The target was an acyl-CoA synthetase from Streptomyces: MLVLGGQVLRGYWDPAGGVVPPGADGWLATGDLGALDDDGYLTITGRKKEILVTSGGKNVAPAPLESWLRAHPLISQCLVVGDRRPYVGALLTLDAEGVAHWRRMRGGNVAPAGPPAGDEELREVLQRAVDEANRLVSRPESIRRFAILPVDFTEEAGRLTPSMKLRREAIMRDFAREIEGLYAR

The starting design was an 89-residue minibinder: GPPISIKAKLTIDDDNTLIITIKDANGDDDNEVTIRVPLSPDDKEFQILFWQDDDGSFIDLTLSVGGNFYKFRISFDDDGKLRVERLNQ

The site offered two stretches for backbone pairing, target Gln7 to Trp13 and Leu42 to Gly46, which met binder strands 4 and 1 respectively. Beside them lay a helical surface carrying target Pro64, Trp68, Glu132 and Leu136. Each design made two swaps in the incumbent, the best binder so far. All structures and binding changes were computed, and none was checked by measurement.

## Design 1

Swapping isoleucine 12 to leucine and glutamine 47 to lysine disfavored predicted binding. Binder Ile12 had rested against target Trp13 and Val19, while Gln47 hydrogen-bonded to target Arg10 and the Trp68 backbone. Lysine may have been repelled by that arginine, but no reliable complex emerged to show it.

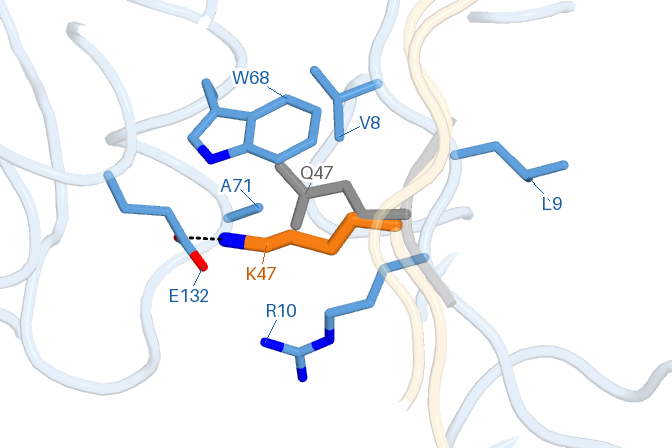
Glutamine 47 (gray) to lysine (orange), with target Arg10 and Trp68 (blue). Only one of the repeated predictions is pictured each time, with dashes for its possible hydrogen bonds; only those that persist from model to model count as bonds in the text.

## Design 2

Glutamate 45 to proline with leucine 49 to proline made for a worse predicted binder. The glutamate had formed a salt bridge with target Arg10, and the leucine had nestled among target Val8, Pro64, Trp68 and Leu136. The new placement was uncertain. Proline lacks a backbone amide hydrogen, so two probably disrupted strand 4.

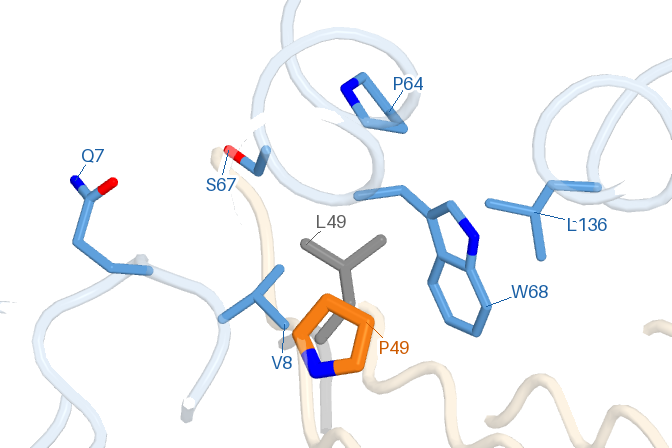
Leucine 49 to proline, with target Val8, Pro64, Trp68 and Leu136.

## Design 3

According to the prediction, glutamine 52 to valine and threonine 62 to alanine made the binder far better at holding the target. Valine gave up side-chain hydrogen bonds to the target backbone but stayed against Gly46. Alanine still touched target Trp68 and Leu136, and binder Trp51 and Lys71 now reached that leucine too. Perhaps the smaller residue let the sheet settle closer, though neither swap was tested alone. Both were carried forward.

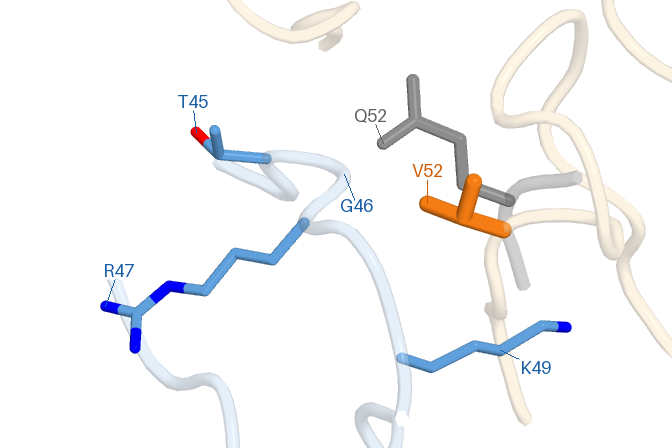
Glutamine 52 to valine, with target Gly46, Arg47 and Lys49.

## Design 4

With leucine 10 to phenylalanine and alanine 62 to isoleucine, binding was expected to be far poorer. Binder Leu10 had made no consistent target contact, whereas Ala62 faced target Trp68 and Leu136. Added bulk may have caused crowding, but the complex could not be modelled reliably.

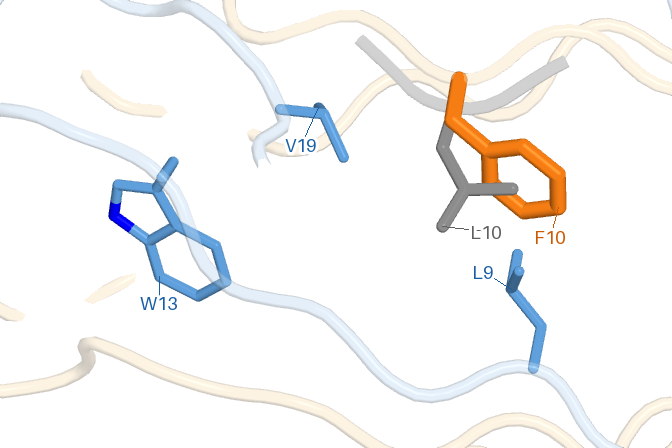
Leucine 10 to phenylalanine, with target Leu9, Trp13 and Val19.

## Design 5

What aspartate 54 to leucine and serine 64 to lysine did to predicted binding was strengthen it. The aspartate, in a loop, had only grazed target Lys49, while leucine lay against target Asn59 and Ala61. On strand 5, lysine kept serine's contact with target Trp68 and turned its hydrogen bond with target Glu132 into a salt bridge. Both packing and charge pairing plausibly helped, and this became the incumbent.

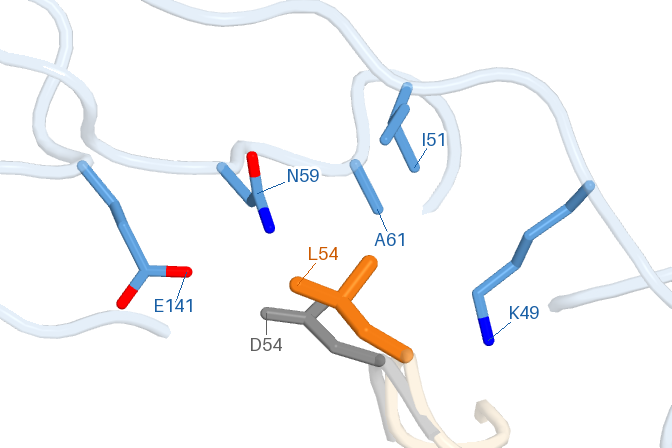
Aspartate 54 to leucine, with target Lys49, Asn59 and Ala61.

## Design 6

Isoleucine 6 to serine with phenylalanine 69 to tryptophan strongly disfavored modelled binding. Serine kept the backbone hydrogen bond to target Ile44 but lost the nonpolar packing, and nearby binder residues let go of target Thr45. Tryptophan traded target Leu136 for Glu132. Either loss of hydrophobic contact could have mattered.

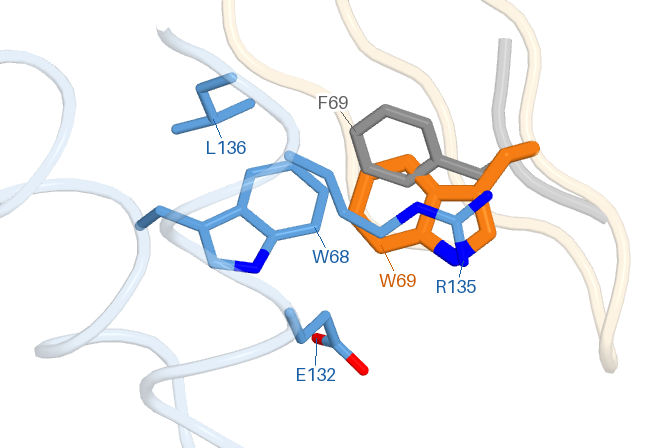
Phenylalanine 69 to tryptophan, with target Trp68, Glu132, Arg135 and Leu136.

## Design 7

Valine 52 to leucine and phenylalanine 69 to tyrosine made for a worse binder in the calculation. Leucine added contact with target Arg47. Tyrosine hydrogen-bonded to target Glu132 but left Trp68 and Leu136, suggesting that a polar bond was poor compensation for nonpolar packing.

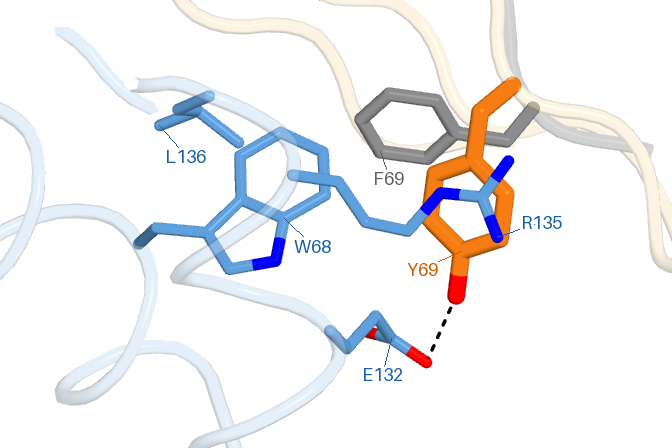
Phenylalanine 69 to tyrosine, with target Trp68, Glu132, Arg135 and Leu136.

## Design 8

By the prediction, aspartate 42 to proline and isoleucine 48 to arginine left the binder much worse at holding the target. Binder position 42 had no lasting contact before or after. Ile48 had both paired its backbone with target Leu9 and packed against it; arginine did neither, and binder Ala62 lost its contacts too. A long, charged side chain probably suited this nonpolar spot badly.

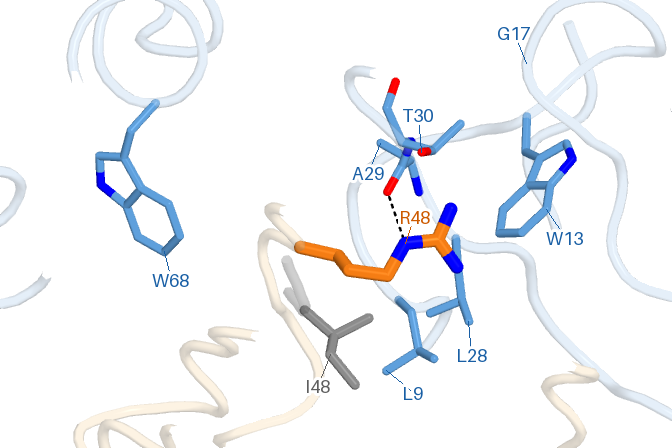
Isoleucine 48 to arginine, with target Leu9 and Trp13.

## Design 9

Given leucine 10 to methionine and lysine 64 to asparagine, binding was expected to be poorer. Binder residue 10 only brushed the target in either form. Asparagine kept contact with target Trp68 but offered Glu132 a hydrogen bond in place of the salt bridge, which suggested that the positive charge had been useful.

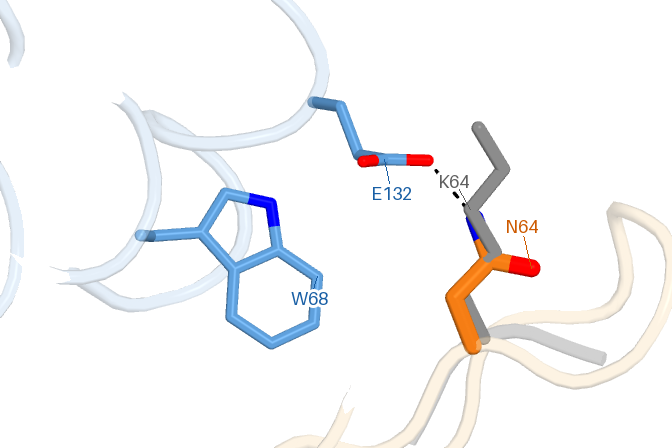
Lysine 64 to asparagine, with target Trp68 and Glu132.

## Design 10

The computed effect of lysine 23 to methionine and phenylalanine 50 to arginine was to weaken binding greatly. The lysine had leaned on target Tyr41, and the phenylalanine on target Ile44. No trustworthy arrangement was found, though placing a charge against that isoleucine was a plausible cost.

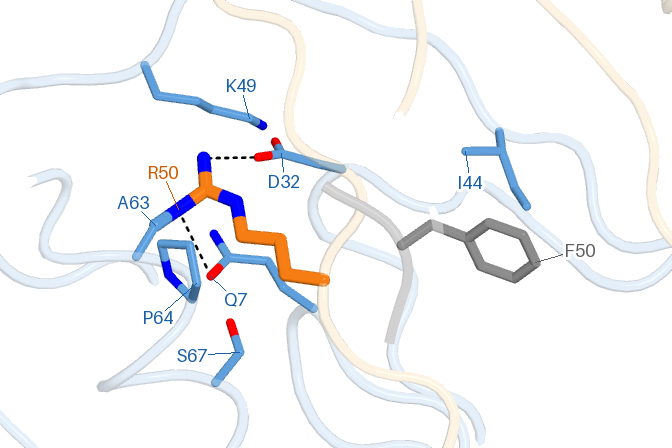
Phenylalanine 50 to arginine, with target Gln7 and Ile44.

## Design 11

Lysine 9 to asparagine with alanine 62 to lysine heavily disfavored predicted binding. Binder Lys9 had hydrogen-bonded to the backbone of target Asp39 and lain along Gly40 and Tyr41. The new contacts could not be established, but the result again fitted the idea of limited room at binder position 62.

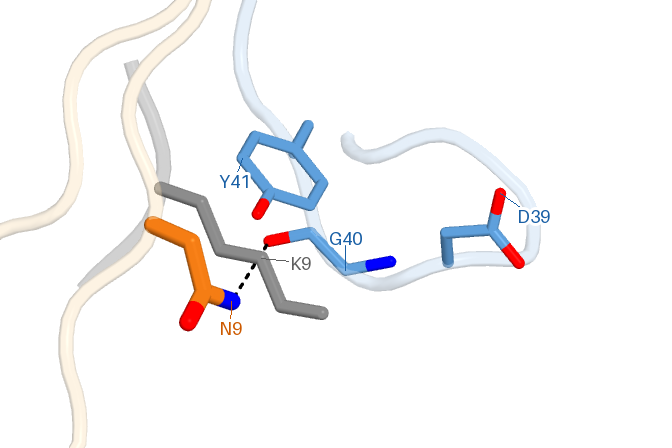
Lysine 9 to asparagine, with target Asp39, Gly40 and Tyr41.

## Design 12

Against this target, lysine 44 to methionine and lysine 71 to glutamate made for a far worse predicted binder. Methionine lost the backbone pairing with target Trp13, perhaps through a shift of its loop. Glutamate lost the hydrogen bond to the backbone of target Leu136, presumably because a carboxylate cannot donate one as lysine can.

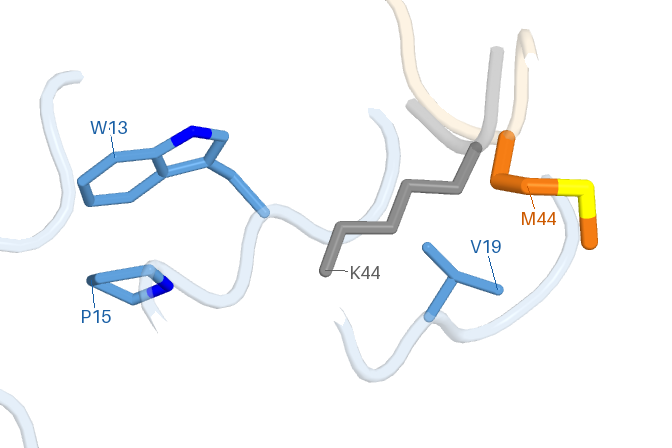
Lysine 44 to methionine, with target Trp13, Pro15 and Val19.

## Design 13

According to the prediction, leucine 49 to isoleucine and phenylalanine 50 to histidine made the binder's hold much worse. Isoleucine exchanged target Ser67 for Leu136, and the more polar histidine still met target Ile44. Those local changes explained little, but binder Leu54 and Ala62 also lost contacts, hinting that the sheet had shifted.

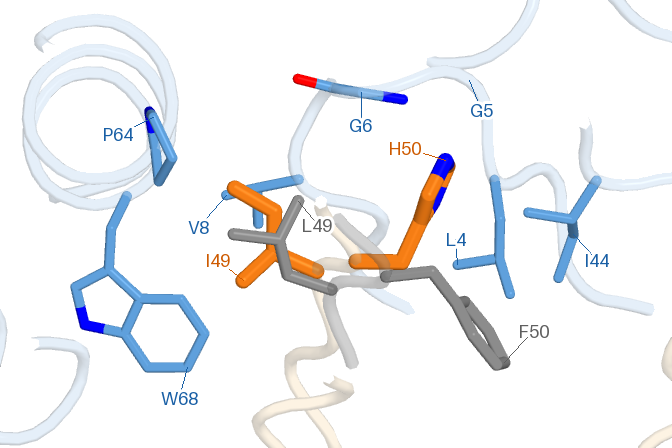
Leucine 49 to isoleucine and phenylalanine 50 to histidine, with target Val8, Ile44, Pro64 and Trp68.

## Design 14

With isoleucine 6 to valine and glutamine 47 to leucine, binding was expected to be comparable. Valine preserved both backbone pairing and packing with target Ile44. Leucine gave up the hydrogen bond to target Trp68 but added contact with Val8 and Ala71, possibly an even trade. The incumbent stayed.

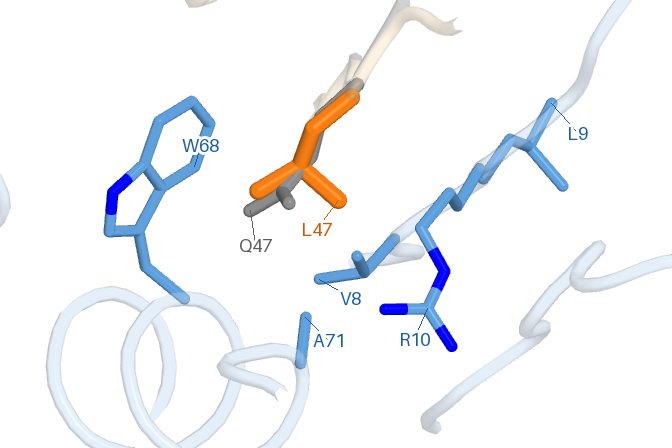
Glutamine 47 to leucine, with target Val8, Arg10, Trp68 and Ala71.

## Design 15

What valine 52 to histidine and glycine 56 to aspartate did to modelled binding was strengthen it. Where valine had touched only target Gly46, histidine spanned Ile44, Thr45 and Gly46. Aspartate gave a previously unengaged loop position a salt bridge to target Lys49, and binder Leu54 gained contact with target Ile51. These gains apparently outweighed contacts lost by binder residues 3 to 5, and both swaps were kept.

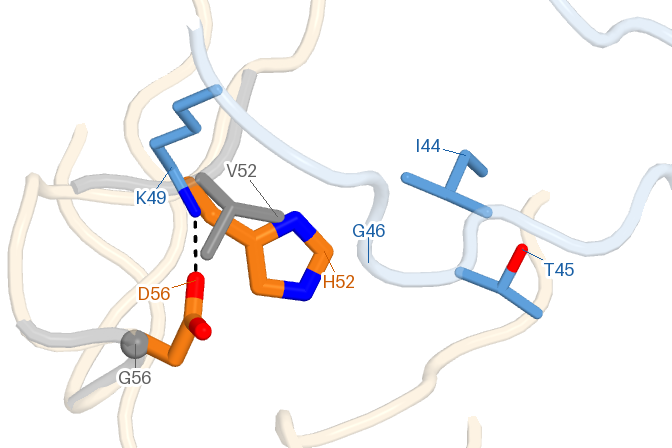
Valine 52 to histidine and glycine 56 to aspartate, with target Ile44, Thr45, Gly46 and Lys49.

## Design 16

Isoleucine 6 to valine with asparagine 26 to aspartate had a roughly neutral influence on predicted binding. Valine again maintained the contacts with target Ile44, and binder loop residue 26 had no regular partner in either form. Neither swap was adopted.

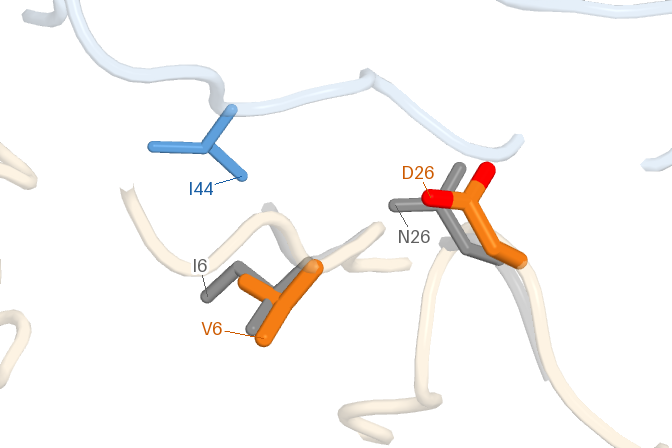
Isoleucine 6 to valine and asparagine 26 to aspartate, with target Ile44.

## What the predictions favored

Design 15 was the best overall, predicted to bind far better than the start: GPPISIKAKLTIDDDNTLIITIKDANGDDDNEVTIRVPLSPDDKEFQILFWHDLDDSFIDLALKVGGNFYKFRISFDDDGKLRVERLNQ

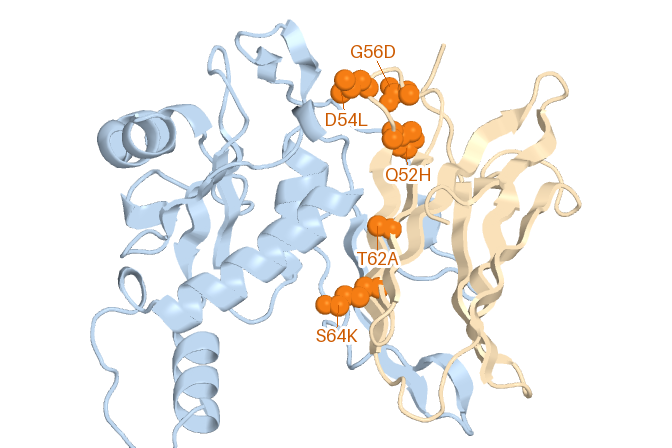
The final complex, with the target pale blue, the binder pale orange and side chains changed from the start as orange spheres.

Its new residues were His52, Leu54, Asp56, Ala62 and Lys64. Because swaps came in pairs, preferences at single positions remained inferences.

The predictions favored a binder that paired strands 1 and 4 with the target backbone and backed them with nonpolar side chains: isoleucine or valine at 6, and Ile48, Leu49 and Phe50. Facing target Trp68 and Leu136, they favored a small alanine at binder position 62 and phenylalanine at 69, with Lys71 bonding to the target backbone. Binder His52 and Leu54 broadened the packing, while Glu45, Asp56 and Lys64 complemented the charges of target Arg10, Lys49 and Glu132 respectively.

On the binder, the predictions argued against prolines in strand 4, charged or polar replacements for its hydrophobic residues, bulk at 62, larger or more polar rings at 69, and giving up the lysines at 64 and 71.